# Reshaping a nanobody against an FAD-binding FR-type domain

The target is a bacterial FAD-binding FR-type domain-containing protein.

Target sequence: MPTLKVHNIVFLHDDLFELQLEKGGLSFEPGACMALFNGDGDSRPYSISAGTKEDQLRFLIRRVPNGRVSHWLSLRNPGDQVQASDPFGWFRPGRSTPNGERCVFIATGTGIAPFLSYLRSNPAQPPEMCLYGVRHQEDAFALEELECLSGFRLAVSKTAGHDHFHGRVTGLLEQVPLVGSIHYYLCGLDTMIDETSQWLEARGIDYTYIHREIFFYEDEQN

Starting nanobody: QVQLVESGGGLVQAGGSLRLSCAASGFTSNFEGANWFRRAPGKEREFVAAILEEYGYSFYTDSVQGRFTISRDHAKNTVSLQMNSLRPEDTAVYYCAALFRFGGPDYRYWGQGTRVTVSA

Every structure and binding outcome here comes from prediction, and none has been measured.

## The loops around target Trp90 and Phe88

The first mutant, Gly33→Ala + Arg101→Val + Asp106→Tyr (numbering runs sequentially along each chain), ranks higher than the starting nanobody and becomes the current lead. In CDR1, Gly33 only grazes target Trp90 and Phe215, whereas the alanine methyl rests against both. In CDR3, position 106 trades a backbone hydrogen bond to target Arg212 for packing against Trp90, and position 101 has no lasting contact before or after. Better nonpolar cover for the tryptophan is a plausible explanation, but no single change can take the credit.

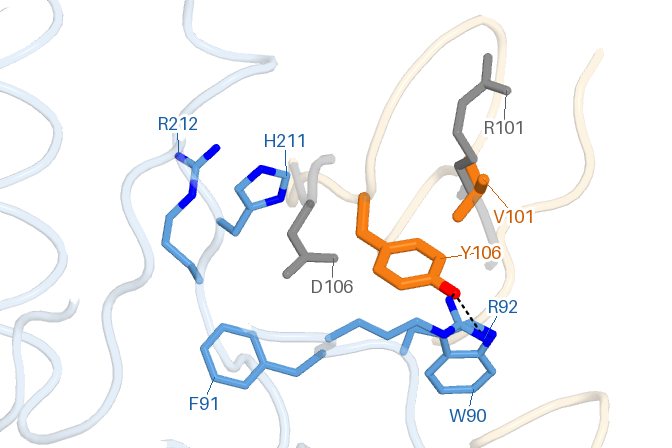
Asp106→Tyr and Arg101→Val near target Trp90, Phe91 and Arg212, with old side chains in gray, new ones in orange and target residues in blue. Each close-up shows one of several predicted models, with close polar atoms joined by dashes; a bond that most other predictions lack is treated as absent in the text.

With Tyr55→Gln in CDR2, predicted affinity is about the same, and the lead keeps its tyrosine. That ring lies against target Phe88 and Trp90, while glutamine reaches only Phe88. Touching the tryptophan from this position seems to add little.

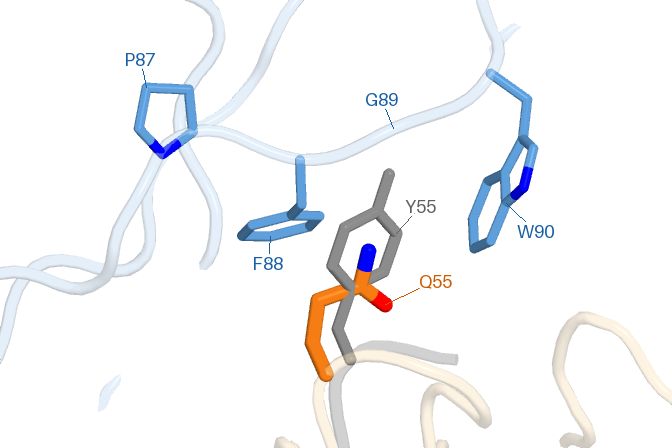
Tyr55→Gln beside target Pro87, Phe88 and Trp90.

Leu99→Thr + Tyr106→Leu, both in CDR3, makes the modelled interaction stronger, and the pair is carried forward. The smaller Thr99 lets go of target Trp90 but stays on Ile214, while Leu106 touches both residues where the tyrosine met only Trp90. Elsewhere, binder Ala33 loses Trp90, Phe59 gains target Arg44, and framework Gln65 packs against and hydrogen bonds to target Asp42. The benefit may come from this wider settling as much as from either side chain.

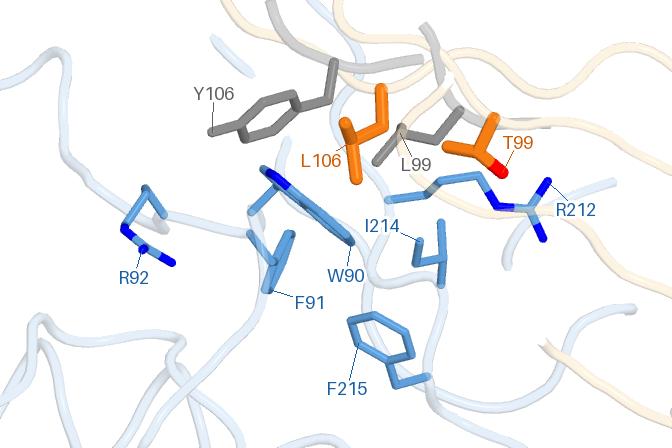
Tyr106→Leu and Leu99→Thr among target Trp90, Ile214 and Phe215.

Tyr55→Ile leaves the ranking essentially unchanged and is not kept. Like glutamine, isoleucine holds target Phe88 and gives up Trp90, and nearby binder Tyr57 picks up target Ala35. Since a polar and a branched aliphatic residue both stand in for the ring, position 55 looks tolerant.

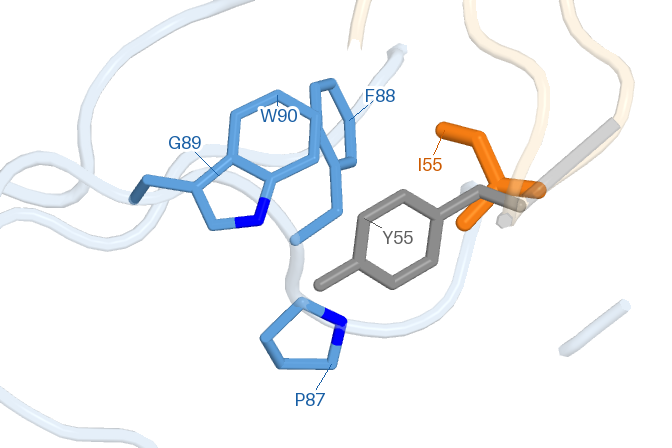
Tyr55→Ile with target Phe88, Gly89 and Trp90.

## CDR3 beside target Thr208

The calculation disfavors Pro105→Leu, so proline stays. It sits against target Thr208, in a helix, and His211, on a strand, whereas leucine retains only Thr208. Binder Ala33 gains target Phe215, but framework Asp62 comes close to the like charge of target Asp219. Either the poorer local fit or that repulsion could be responsible.

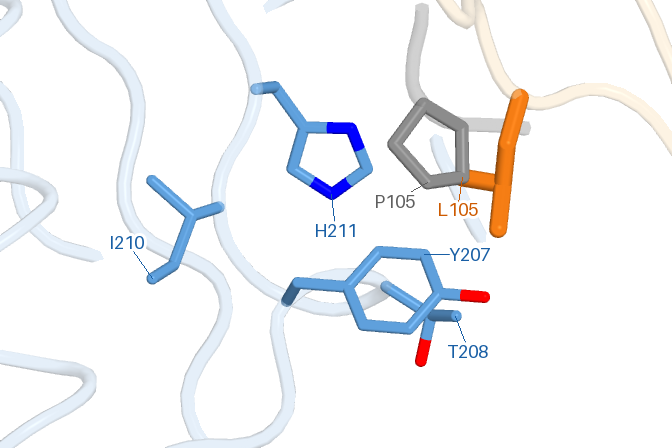
Pro105→Leu next to target Thr208 and His211.

Pro105→His is expected to give a stronger binder, and this mutant takes over as the lead. Histidine also keeps target Thr208 and loses His211, but it adds a hydrogen bond to the Thr208 backbone. Losing His211 is therefore affordable. Backbone groups near the end of a helix often have unused hydrogen-bonding capacity, which may be why an imidazole suits this spot better than leucine.

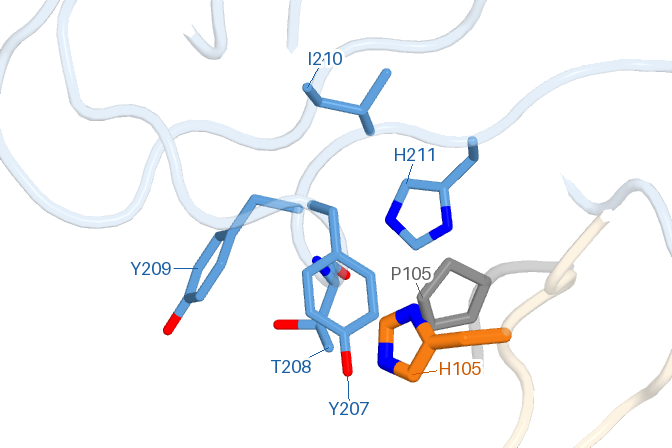
Pro105→His alongside target Tyr207, Thr208 and His211.

## The nonpolar surface from target Phe88 to Ile214

For Leu52→His + Thr99→Ile, predicted affinity is lower, and neither change is retained. Leu52 in CDR2 bridges target Phe88 and Phe215, while histidine touches only Phe215. Ile99 adds Phe215 to the existing Ile214 contact, and binder Arg108 gains a salt bridge to target Asp190. Putting a polar ring between two phenylalanines may outweigh those gains, although isoleucine at 99 could itself be unwelcome.

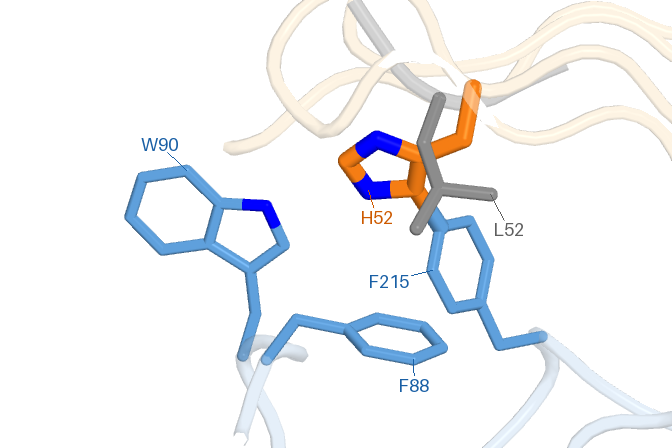
Leu52→His amid target Phe88, Trp90 and Phe215.

Tyr57→Ile in CDR2 ranks higher and joins the lead. The tyrosine leans on target Met1 and Ser85, whereas isoleucine settles against Phe88. Across the interface, binder Tyr107 gains a hydrogen bond to target Tyr207. A compact hydrophobic side chain on Phe88 probably fits better than a long one reaching toward the rim.

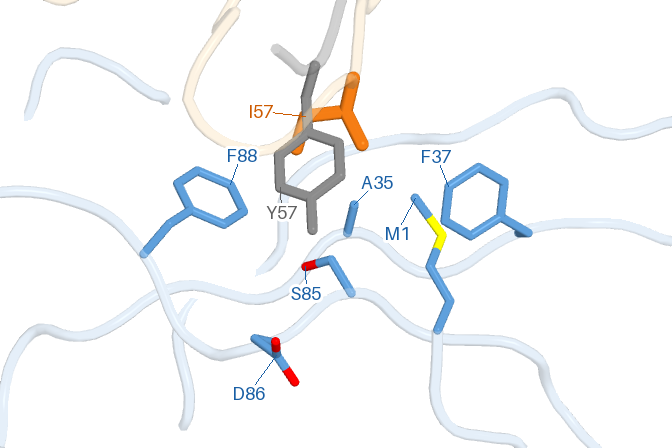
Tyr57→Ile with target Met1, Ala35, Ser85 and Phe88.

The modelled interaction gets weaker with Leu106→Tyr, and leucine remains. In the current lead it touches only target Trp90. Tyrosine keeps that contact, adds Ile214 and hydrogen bonds to the backbone of Trp90 and Phe91, so the contacts do not explain the result. Still, this single change shows a computed preference for leucine in this background.

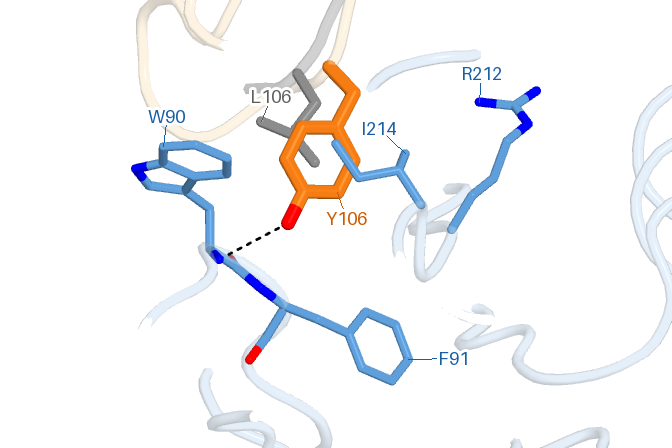
Leu106→Tyr near target Trp90, Phe91 and Ile214.

Glu32→Lys + Thr99→Asp + Leu106→Asp ranks far lower than the current lead and is dropped. In CDR1, lysine lies against target Trp90 as glutamate does, and Asp99 preserves the Ile214 contact, but Asp106 scarcely reaches Trp90. Replacing leucine with a carboxylate beside the indole is a likely cost. The charge changes at 32 and 99 cannot be separated from it here.

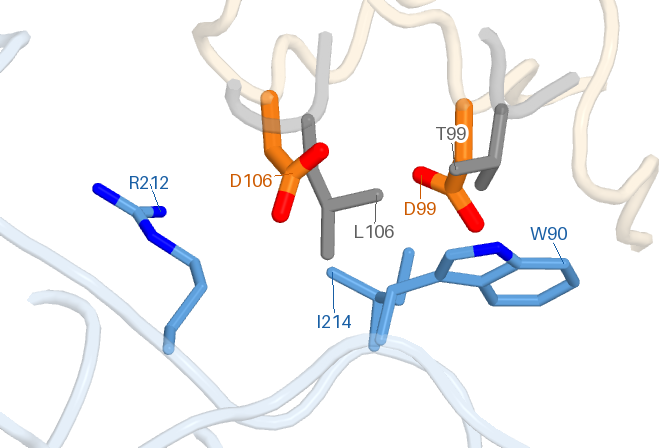
Leu106→Asp and Thr99→Asp with target Trp90, Arg212 and Ile214.

## The edges at target Ser43 and His211

Ser58→Thr in CDR2 makes no appreciable difference to predicted affinity, so the lead stands. Both residues merely brush target Ser43, and the extra methyl apparently finds nothing to bury itself against.

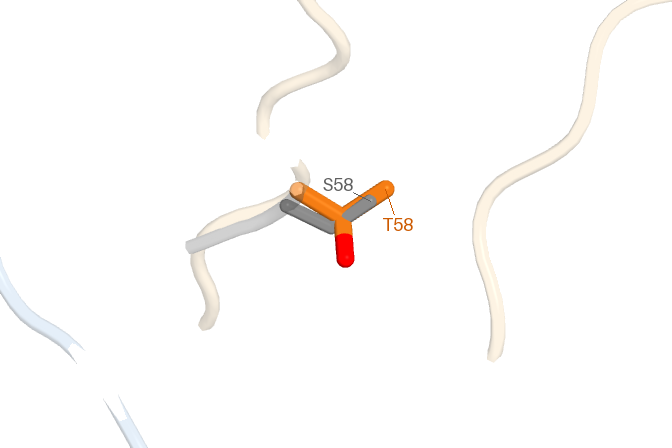
Ser58→Thr, with no target residue near enough to be drawn.

The mutant Glu32→Lys + His105→Asp is expected to be a much weaker binder and is set aside. Lys32 again stays on target Trp90, while Asp105 exchanges packing on Thr208 for a hydrogen bond to His211. Binder Phe59 loses target Tyr217, and binder Tyr107 loses its hydrogen bond to Tyr207. Lys32 has now appeared in two heavily disfavored mutants, which casts suspicion on the charge reversal, but each also carries an aspartate that gives up CDR3 packing.

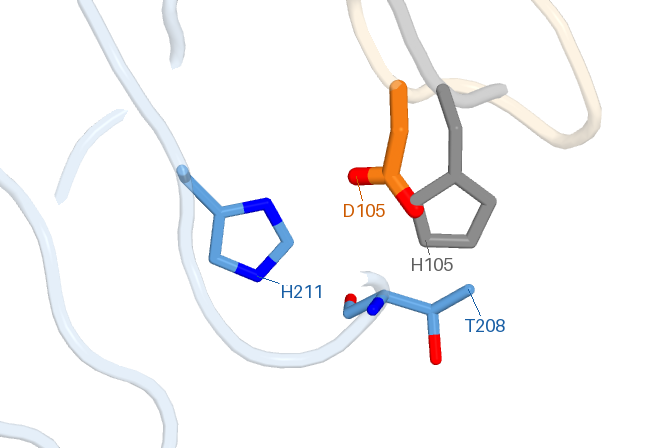
His105→Asp beside target Thr208 and His211.

## CDR2 and the patch around target Pro45

Ile57→Trp + Ser58→Tyr + Phe59→Lys is strongly disfavored by the calculation and is not adopted. In the lead, Phe59 nestles among target Ala35, Ser43, Arg44, Pro45, Phe88 and Tyr217. The mutant docks differently, with Lys59 forming a salt bridge to target Asp190 and a hydrogen bond to the Phe216 backbone. Trp57 spreads from Phe88 onto Ala35, Arg44, Pro45 and Phe215, and Tyr58 has no stable partner. The tryptophan thus takes over much of the phenylalanine's site, apparently without compensating for the rearrangement.

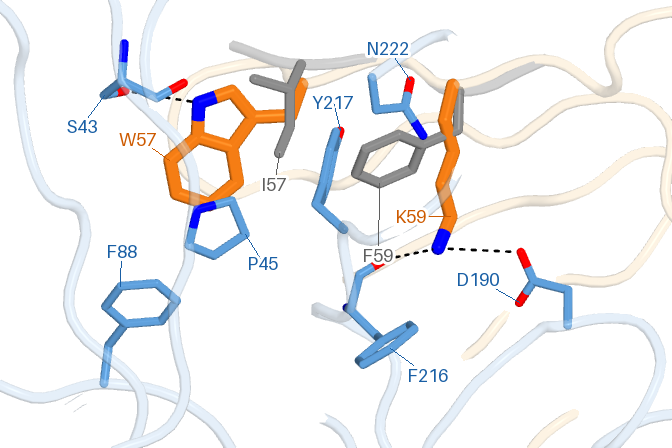
Phe59→Lys and Ile57→Trp, with the old binder overlaid on the new pose, near target Pro45, Phe88, Asp190 and Phe216.

Predicted affinity for Tyr55→Thr + Phe59→Met is far lower, leaving the lead as it is. The prediction cannot place this nanobody reliably, so there are no new contacts to interpret. Because position 55 has already accepted glutamine and isoleucine, the likelier cause is at 59, where flexible methionine may be a poor substitute for a flat, well-enclosed ring. Neither change is tested alone, however.

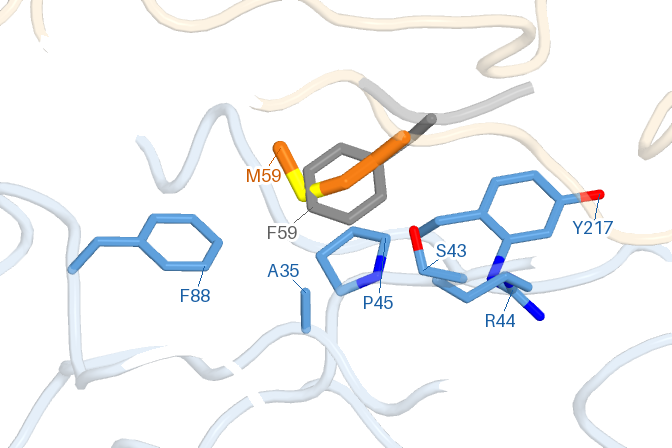
Phe59→Met with target Ala35, Arg44, Pro45, Phe88 and Tyr217.

## Target Ile214 and the rim near Trp90

With Thr99→Asp alone, the modelled interaction gets stronger, and aspartate enters the lead. Both side chains rest on target Ile214, hardly an obvious partner for a carboxylate, so the local contact offers no explanation. Farther off, binder Ile57 gains target Ala35, and binder Tyr107 loses its hydrogen bond to Tyr207, which therefore seems dispensable. The result also suggests that the earlier triple mutant containing Asp99 suffers from Lys32, Asp106 or the combination of charges.

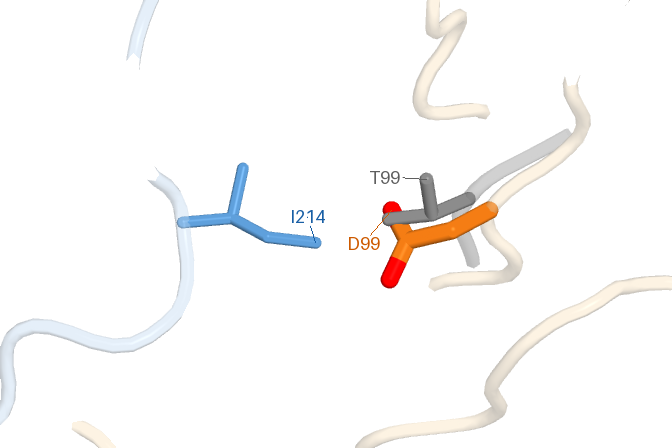
Thr99→Asp against target Ile214.

Tyr55→Phe + Gly104→Gln ranks lower, and both changes are discarded. Phe55 keeps target Phe88 and adds Trp90. In CDR3, Gly104 has no persistent contact, and glutamine only skims target Arg95. No lost contact accounts for the drop. Given the tolerance at 55, the loop may need glycine's backbone freedom at 104, though the pair leaves that unresolved.

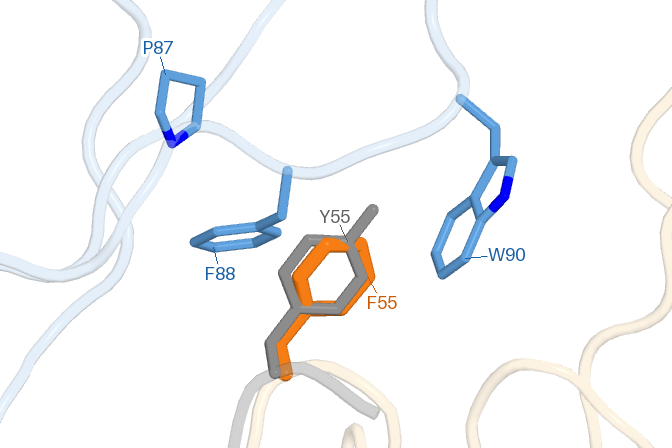
Tyr55→Phe next to target Pro87, Phe88 and Trp90.

## The interface as a whole

The best design is the lead that emerges from Thr99→Asp. It ranks far higher than the starting nanobody, and its interface is predicted with confidence. Relative to the start, it carries Gly33→Ala + Tyr57→Ile + Leu99→Asp + Arg101→Val + Pro105→His + Asp106→Leu.

Its sequence: QVQLVESGGGLVQAGGSLRLSCAASGFTSNFEAANWFRRAPGKEREFVAAILEEYGISFYTDSVQGRFTISRDHAKNTVSLQMNSLRPEDTAVYYCAADFVFGGHLYRYWGQGTRVTVSA

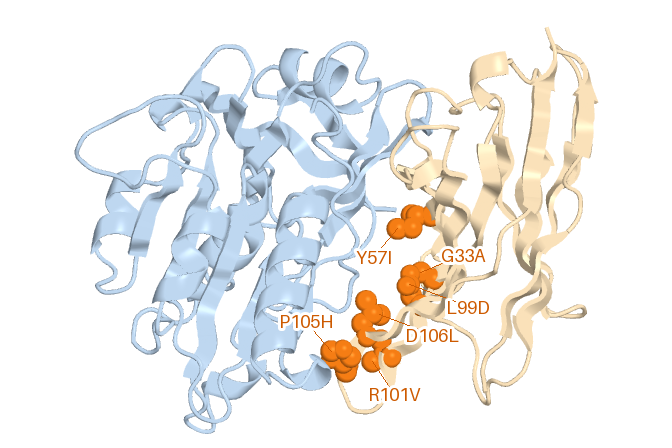
The whole final complex, with the target in pale blue, the binder in pale orange and the side chains that differ from the start as orange spheres.

The predictions favor a binder that covers target Phe88, Trp90, Ile214 and Phe215 with mostly nonpolar side chains of moderate size. In CDR2, that means leucine at 52 across the two phenylalanines, isoleucine at 57 on Ala35 and Phe88, and the Phe59 ring in the patch around Pro45. Binder Glu32, Ala33 and Val101 gather on Trp90, while Leu106 and Asp99 meet Ile214. At 99, aspartate is preferred to threonine for reasons the contacts do not reveal, and at 105, histidine against target Thr208 does better than proline or leucine. The framework supplies a polar edge, with Asp62 paired to target Arg44 and Gln65 bonded to target Asp42, though neither is varied here.

Position 55 accepts glutamine or isoleucine, and 58 accepts threonine. The changes to avoid, mostly on the evidence of combined mutants, are replacing Phe59 or Gly104 and introducing histidine at 52, lysine at 32 or aspartate at 105 or 106. Extra contacts alone do not raise predicted affinity, as tyrosine at 106 shows: it touches more of the target than leucine and still ranks lower.